Mutations in a minibinder against a Burkholderia DUF3846 protein

The target is a DUF3846 domain-containing protein from Burkholderia.

Target sequence: MVEVVRVNAQRETLALEGLTEFEILRALQNAVGGYIQVLRLRDGSIMVANEDGDIRNLPYNALASGLAGDQIVGDVVVMSDAEMRKYMGD

Starting minibinder sequence: MRRRKMKKLNIEEIKRKPLKYKGKDYVSFRLILKENVSDEDFEEFKSEVNEIDDDIEVNIVRIRGGPPTIYIFVLKDKAEEVLKIIKEYS

Structure prediction before any mutation:
């Protein structure tokens, strides 16, 4: 399940099924509020975060930071490795 | 005559794929880089591509601990102009 994890700890499903590569990238960028960076988490899942979050003074995301074991700011997207390959693949 | 800075993206691979979106024919370029690129160099590249058409989507996906990928989404009839710019930065 592809999920947006918000700063306020809300979790929302992000529907990517049936979208083109262009629409998927745009959906991810809209969810994080800018250009994205991709992080691999310890459990093998993928986190997509705003690449400029610290510079843009985005608020701390406690749930995302706990998942990553690192300081994460702003809203993020979390997905499995398989989902990453399916939607962003190569 | 155009004046250009010495610029390189250190492109390892250029992937090109046709794509139909909302009834129109597009080309998706995926530029796999060998090493990271500064925000300044990326923005200069994006600006030059957008001189062809402001609507061309040029995005960068950075990977923590790895090299980035640049995604370009352009109407088919402008793809060769974009490819020329890509090759100038190779």
């Amino acid at each position: 399940m592809v999920e947006v994890v918000r700063v306020n700890a809300q979790r929302e499903t992000l529907a990517l099924e049936g979208l083109t590569e262009f629409e998927i990238l745009r959906a991810l960028q809209n969810a994080v509020g800018g250009y994205i960076q991709v992080l691999r988490l310890r459990d093998g899942s993928i986190m997509v975060a705003n690449e400029d979050g610290d510079i843009r003074n985005l608020p701390y995301n406690a749930l995302a930071s706990g998942l990553a074991g690192d300081q994460i700011v702003g809203d993020v997207v979390v997905m499995s490795d398989a989902e990453m390959r399916k939607y962003m693949g190569d | 005559m155009r004046r250009r800075k010495m610029k390189k993206l250190n492109i390892e691979e250029i992937k090109r794929k046709p794509l139909k979106y909302k009834g129109k024919d597009y080309v998706s370029f995926r530029l796999i880089l060998k090493e990271n690129v500064s925000d300044e160099d990326f923005e200069e590249f994006k600006s030059e591509v957008n001189e062809i058409d402001d609507d061309i989507e040029v995005n960068i996906v950075r990977i923590r601990g790895g090299p980035p990928t640049i995604y370009i989404f352009v109407l088919k009839d402008k793809a060769e102009e974009v490819l020329k710019i890509i090759k100038e930065y190779s």

All structures and changes in binding described here are computed predictions, and none has been measured.

The first design makes the mutations D39H/V61A/Y89K in the starting binder. Asp39, in helix 1, lies near the like-charged target residues Glu51 and Asp52, Val61 in strand 3 rests on target Ile36, and Tyr89 in helix 2 has no lasting target contact. Predicted affinity falls, so the starting binder remains the working design, the one on which further mutations are made. His39 hydrogen bonds to both acids, and Ala61 still reaches Ile36. Alanine may bury too little surface there, but the contacts do not clearly explain the loss.

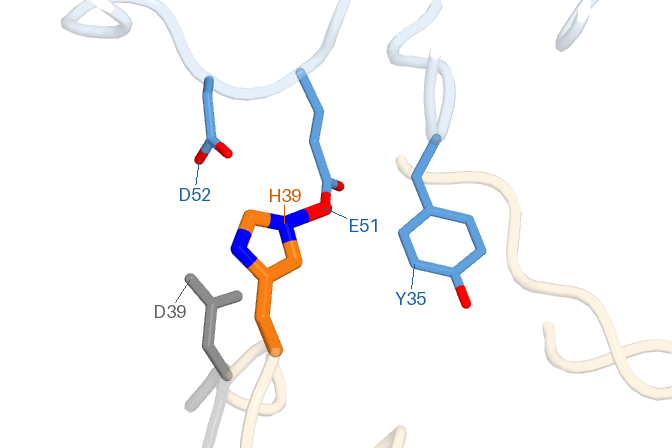
D39H, with the old side chain in gray, the new one in orange, and target Tyr35, Glu51 and Asp52 in blue. These views use one predicted model apiece and draw its polar contacts as dashes; the description keeps to bonds found in a majority of the models.

In R30V/E57D/I63M, strand 2 gives up Arg30, which forms salt bridges with target Glu21 and Asp90 and a hydrogen bond to the Gly89 backbone. In strand 3, Glu57 touches target Phe22 and pairs with Arg26, while Ile63 grazes target Val38. The set is predicted to destabilize the complex and is dropped. Asp57 keeps both partners and Met63 settles against Val38, but Val30 hardly reaches Glu21. Losing a long, positive side chain beside two acids is the likely cost.

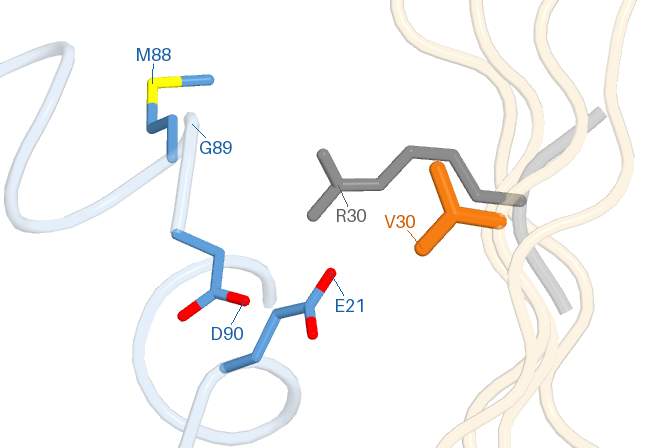
R30V with target Glu21, Met88, Gly89 and Asp90.

S28R/E57N/Y71M changes Glu57 again, along with Ser28 in strand 2, a hydrogen-bond partner of target Glu21, and Tyr71 in strand 4, which lies on target Leu25. Predicted affinity is about the same, and the working design stays. Arg28 pairs with target Glu21 and Asp90, and Met71 covers Glu21 and Leu25. However, Asn57 has no salt bridge to target Arg26, and binder Arg30 loses its backbone hydrogen bond, so gains and losses may cancel.

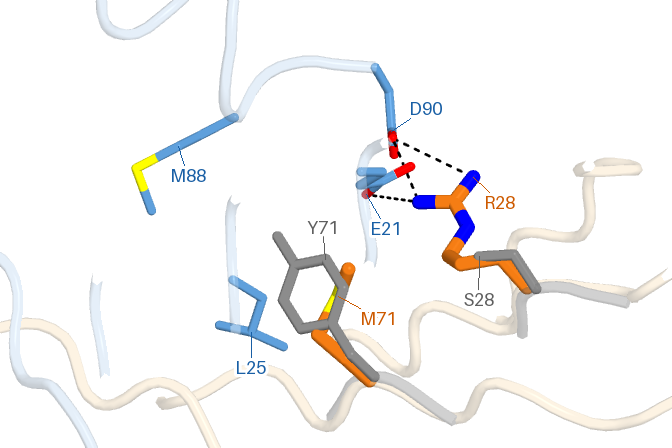
Y71M and S28R with target Glu21, Leu25, Met88 and Asp90.

Next, R30L/V58Y/Y71L replaces the binder's salt-bridging Arg30, its Tyr71 over target Leu25, and Val58 in strand 3, which only brushes target Tyr35. This is expected to reduce affinity and is not kept. The binder shifts, with Tyr58 lying against target Gln29, Gly34 and Tyr35 and making a backbone hydrogen bond to Gln29. Leu30 forms no salt bridges, Leu71 has no stable contact, and binder Ser28 lets go of target Glu21. Those losses probably outweigh the new packing.

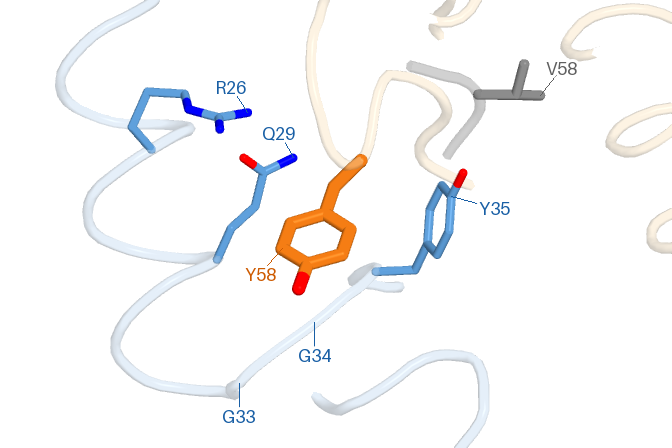
V58Y, with the old binder laid onto the new pose, near target Gln29, Gly34 and Tyr35.

E43D/E57Q/F73M alters Glu43 in helix 1, at the fringe of target Tyr35, and two binder residues that touch target Phe22, Glu57 and strand 4's Phe73. Predicted affinity falls, leaving the working design as it is. Asp43 has no lasting contact, and Gln57 loses the pairing with target Arg26, though it and Met73 still meet Phe22. Since Asn57 also lacks that pairing in a design with no net loss, suspicion falls more on the missing aromatic ring at 73.

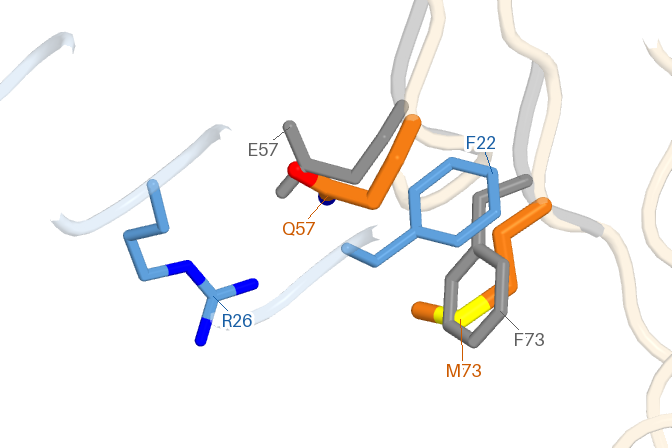
E57Q and F73M with target Phe22 and Arg26.

L19F/Y21F/T69Q involves strand 1, where Leu19 skims target Thr20 and Tyr21 rests on target Phe22 and Glu23. Thr69 in strand 4 makes no steady contact. Predicted affinity rises, and this becomes the working design. Phe19 lies against both Thr20 and Phe22, Phe21 keeps the tyrosine's contacts, and Gln69 stays off the target. A further ring around target Phe22 plausibly buries more nonpolar surface, although no mutation is tested alone.

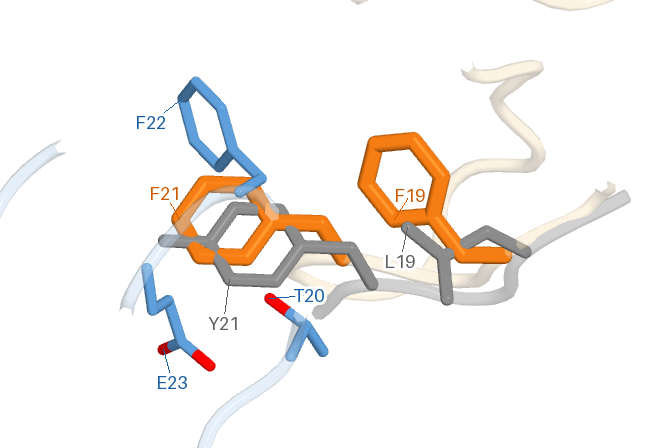
Y21F and L19F with target Thr20, Phe22 and Glu23.

F21I/D39N/F73N replaces binder Phe21, on target Phe22 and Glu23, and binder Phe73, which now touches target Glu21, Phe22 and Leu25. It also neutralizes Asp39 beside target Glu51. The mutations are predicted to destabilize the complex greatly and are discarded. Ile21 meets target Thr20 instead, Asn73 retains only Phe22, Asn39 scarcely reaches Glu51, and binder Phe19 comes away from Phe22. The likely cause is the breakup of the aromatic cluster around that target ring.

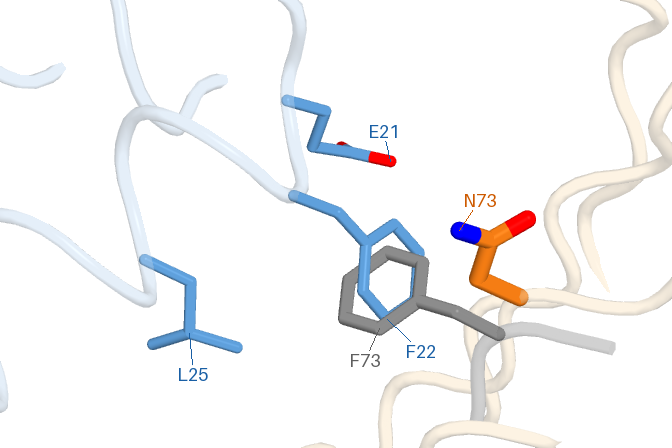
F73N with target Glu21, Phe22 and Leu25.

F42E/R64K/F73V changes Phe73 together with Phe42 in helix 1, which leans on target Tyr35, and the loop residue Arg64. That arginine pairs its backbone with target Val38, lies along Leu39 and forms a salt bridge with Asp70. Predicted affinity falls steeply, and the design is set aside. The binder cannot be placed reliably, so its new contacts are unknown. Removing two aromatic side chains could be enough, and lysine may add to the loss.

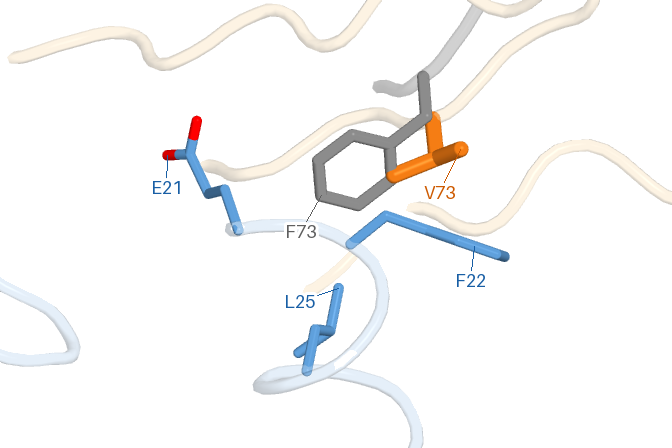
F73V with target Glu21, Phe22 and Leu25.

F21Y/V61Q/I63A restores tyrosine at the binder position facing target Phe22 and Glu23. It also changes Val61, on target Ile36, and Ile63, just touching target Val38. A large reduction in affinity is expected, and nothing is carried forward. No dependable model of the complex emerges. Tyr21 is tolerated in the starting binder, so strand 3 is the likelier source, perhaps through placing a polar glutamine against an isoleucine.

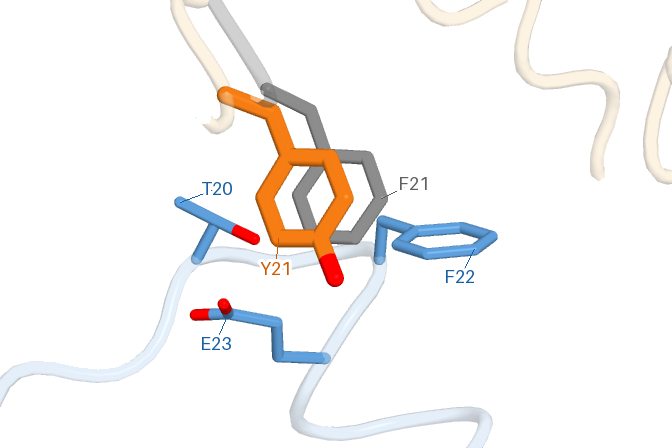
F21Y with target Thr20, Phe22 and Glu23.

With F19Y/E57R/R64K, binder Phe19 gains a hydroxyl beside target Thr20 and Phe22, while Glu57 and Arg64, the partners of target Arg26 and Asp70, are both replaced. The combination is predicted to destabilize the complex severely and is dropped. Its binding geometry is uncertain. Arg57 would bring a positive charge toward Arg26, and Lys64 has less reach and fewer hydrogen-bond donors than arginine, so either could contribute.

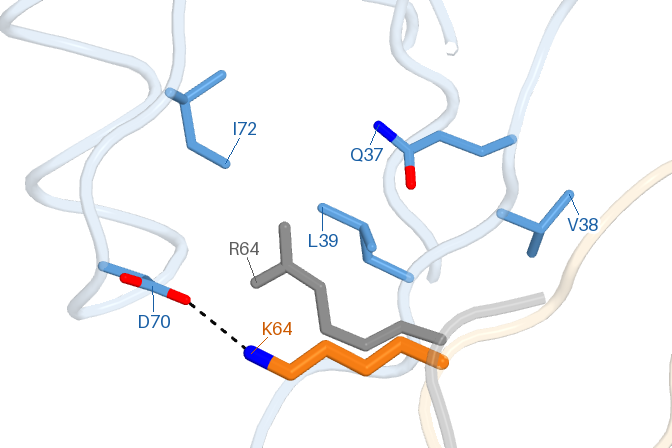
R64K with target Gln37, Val38, Leu39 and Asp70.

K46L/E57S/F73L takes out Lys46 in helix 1, in marginal contact with target Tyr35, and shrinks binder Glu57 and Phe73, both next to target Phe22. Predicted affinity falls sharply, so the working design stands. There is no trustworthy pose from which to read contacts. One possibility is that leucine, though hydrophobic, cannot stand in for the broad, flat ring at 73.

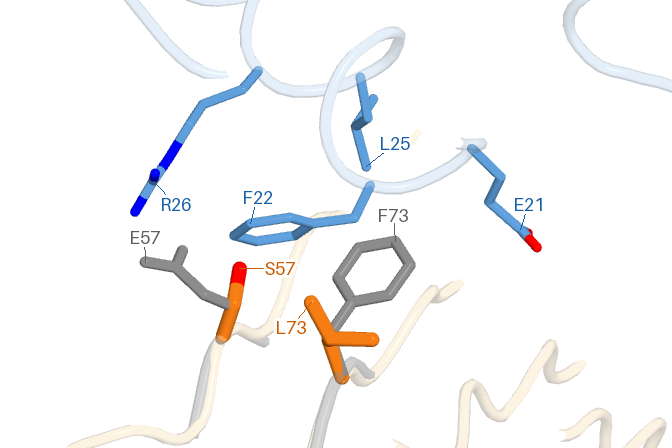
F73L and E57S, laid onto the earlier design's pose, with target Glu21, Phe22, Leu25 and Arg26.

K7M/K17R/Y71W changes Lys7, a loop residue with no regular contact, Lys17 in strand 1, which just reaches target Glu21, and Tyr71, now against target Glu21 and Leu25. It is expected to enhance affinity and becomes the working design. Arg17 forms a salt bridge with Glu21, and Trp71 extends the packing to target Met88, while Met7 stays off the target. The added charge pair, the larger ring or both appear to outweigh the salt bridge that binder Arg30 loses with target Asp90.

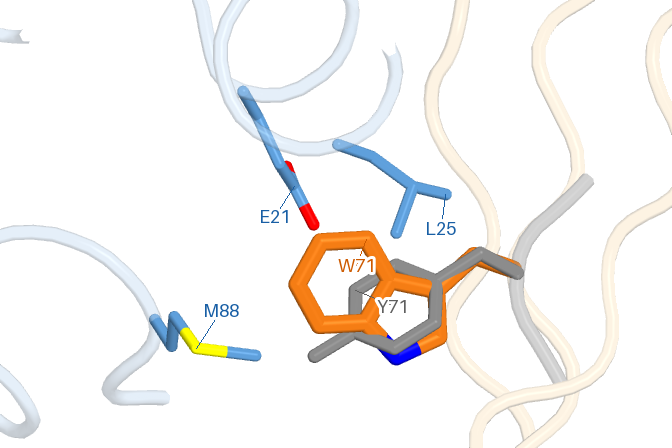
Y71W with target Glu21, Leu25 and Met88.

F19L/R64H/F73V swaps out two binder rings around target Phe22, Phe19 and Phe73, as well as Arg64, the partner of target Asp70. A large fall in predicted affinity rules it out. The complex is too uncertain to show new contacts. Leu19 is workable in the starting binder, which suggests that the shorter side chains at 64 and 73 account for much of the loss.

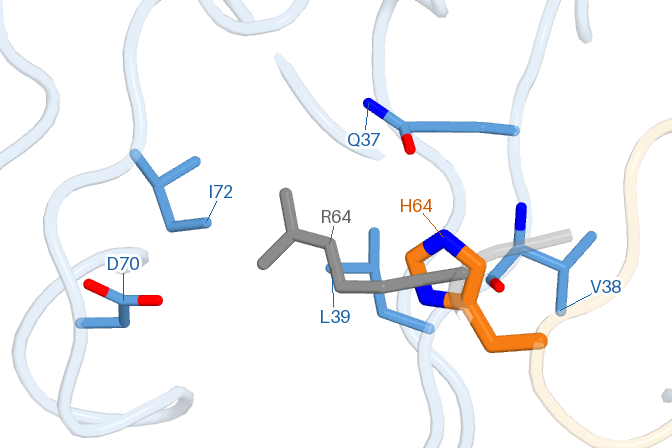
R64H with target Gln37, Val38, Leu39 and Asp70.

F42Y/I60F/F73D enlarges Phe42 and strand 3's Ile60, both against target Tyr35, and replaces Phe73 over target Glu21, Phe22 and Leu25. These mutations are expected to reduce affinity greatly and are not kept. The binder has no well-defined placement. Asp73 would put a negative charge on a largely nonpolar patch beside Glu21, and crowding at Tyr35 is also possible.

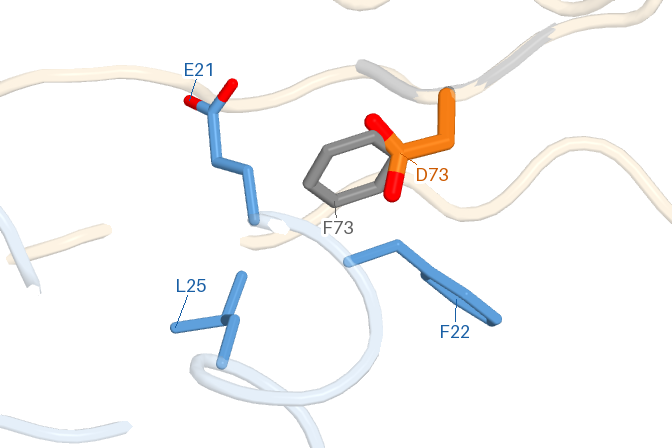
F73D, laid onto the earlier design's pose, with target Glu21, Phe22 and Leu25.

R2K/D39K combines a conservative change at Arg2, a loop residue without a steady contact, with a charge reversal at Asp39, near target Glu51. The pair is predicted to stabilize the complex and joins the working design. Lys39 forms a salt bridge with target Asp52, Lys2 stays clear of the target, and binder Trp71 loses its contact with target Glu21. Turning repulsion into attraction is the likely benefit. The earlier His39 and Asn39 also remove the acid, but their companion mutations may mask any gain.

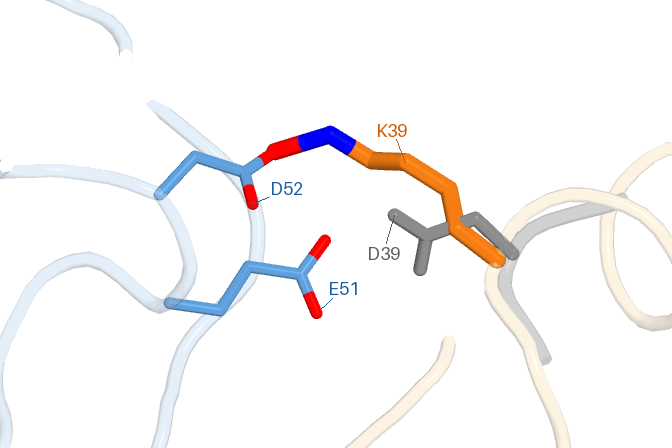
D39K with target Glu51 and Asp52.

F29Y/E57S/Y89F shortens Glu57, still touching target Phe22 and paired with Arg26. Neither Phe29 in strand 2 nor Tyr89 in helix 2 has a lasting target contact. Predicted affinity rises, and all three mutations are carried forward. Ser57 only grazes Phe22, and Tyr29 and Phe89 remain off the interface. Binder Trp71 regains target Glu21, while binder Val61 loses a contact with target Leu25. These contacts do not explain the gain, but they indicate that the salt bridge to Arg26 is dispensable.

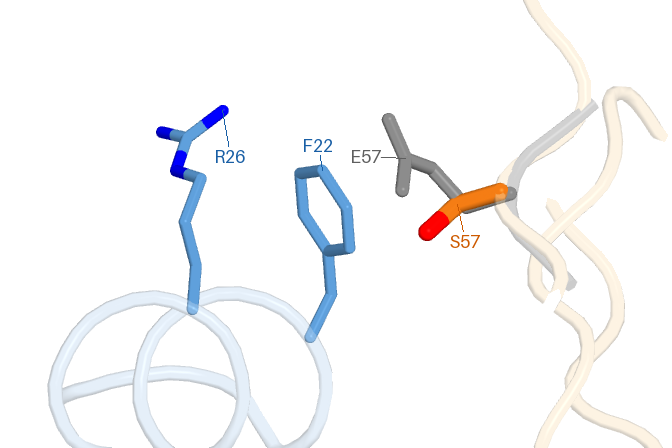
E57S with target Phe22 and Arg26.

F42I/K46I/F73I puts isoleucine in place of Phe42 and Lys46, in firm and faint contact respectively with target Tyr35, and of Phe73, over target Glu21, Phe22 and Leu25. The design is predicted to destabilize the complex strongly and is discarded. No reliable pose is found. A branched aliphatic chain probably fits the target's two aromatic residues less well than a ring does, though the three effects cannot be separated.

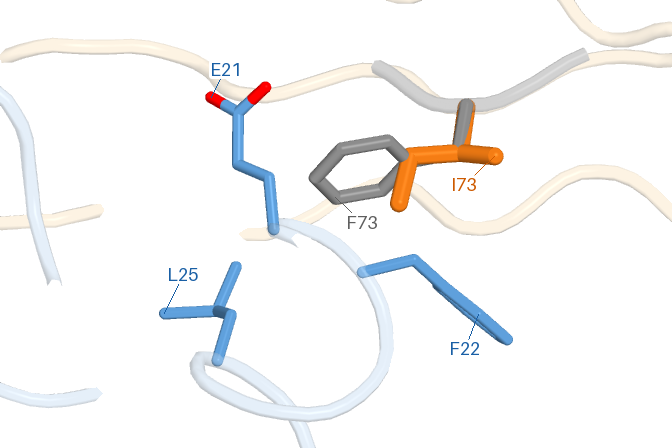
F73I, laid onto the earlier design's pose, with target Glu21, Phe22 and Leu25.

E43M/R64L/W71L changes binder Glu43, at the edge of target Tyr35, and Trp71, which spans target Glu21, Leu25 and Met88. It also replaces Arg64, which now hydrogen bonds to target Gln37 besides pairing with Asp70. Predicted affinity falls a long way, and the working design is retained. Leu64 keeps the backbone bond to target Val38 and the contact with Leu39 but loses both polar partners. Leu71 reaches only Leu25, and Met43 has no stable contact. The losses at 64 and 71 probably both count.

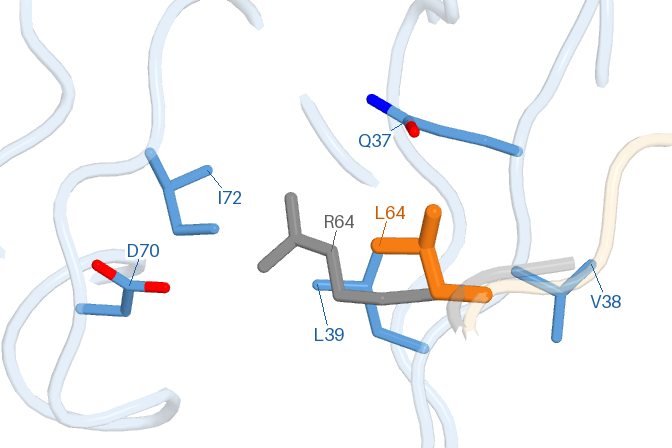
R64L with target Gln37, Val38, Leu39 and Asp70.

F21W/R30M/R64Q enlarges binder Phe21, on target Phe22 and Glu23, and removes two arginines. Arg30 holds target Glu21 and the Met88 backbone, and Arg64 holds target Gln37 and Asp70. This is expected to reduce affinity substantially and is not adopted. Trp21 additionally reaches target Arg26 and Gln64 bonds to the target's Arg40 backbone, but Met30 makes only glancing contacts, and binder Asn59 and Ile60 come off target Tyr35. The two lost salt bridges are a likely cause.

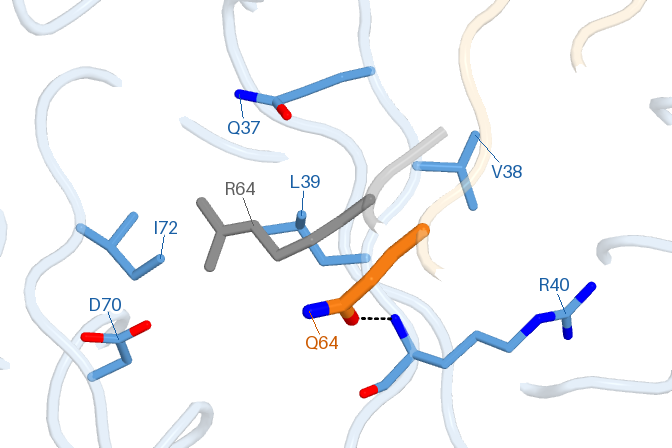
R64Q with target Gln37, Val38, Leu39, Arg40 and Asp70.

The best design overall carries R2K/K7M/K17R/L19F/Y21F/F29Y/D39K/E57S/T69Q/Y71W/Y89F, and its predicted affinity is far above that of the starting binder.

Final sequence: MKRRKMMKLNIEEIKRRPFKFKGKDYVSYRLILKENVSKEDFEEFKSEVNEIDDDISVNIVRIRGGPPQIWIFVLKDKAEEVLKIIKEFS

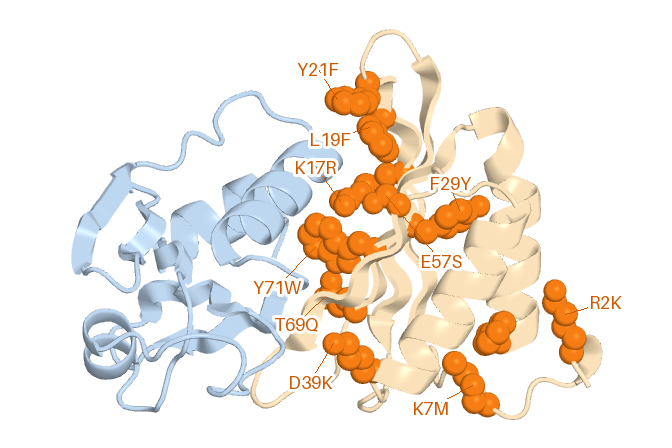
The whole final complex, with the target in pale blue, the binder in pale orange and side chains that differ from the start as orange spheres.

The predictions favor a binder that covers target Phe22 and Leu25 with aromatic side chains: phenylalanine at 19, 21 and 73, and tryptophan at 71 to reach target Met88. Every design that replaces Phe73 loses predicted affinity, although each also carries other mutations. Alongside this cluster, binder Arg62 and Arg64 make backbone hydrogen bonds to the target strand at Ile36 and Val38, and binder Val61 rests on Ile36. Binder Phe42, Asn59 and Ile60 surround target Tyr35. Asn59 and Arg62 are never varied, so their roles rest on the modelled contacts alone.

Around this core, the predictions favor positive charges facing the target's acids: binder Arg17 and Arg30 at Glu21, Arg62 at Glu51, and Arg64 at Asp70. Lysine appears preferable to aspartate at binder position 39, though its salt bridge to target Asp52 is not among the final model's contacts. Position 57 can be as small as serine. The changes to avoid are aliphatic or polar replacements for the interface rings, especially Phe73, the loss of arginine at 30 or 64 (even to lysine at 64), and probably a smaller or polar side chain at 61.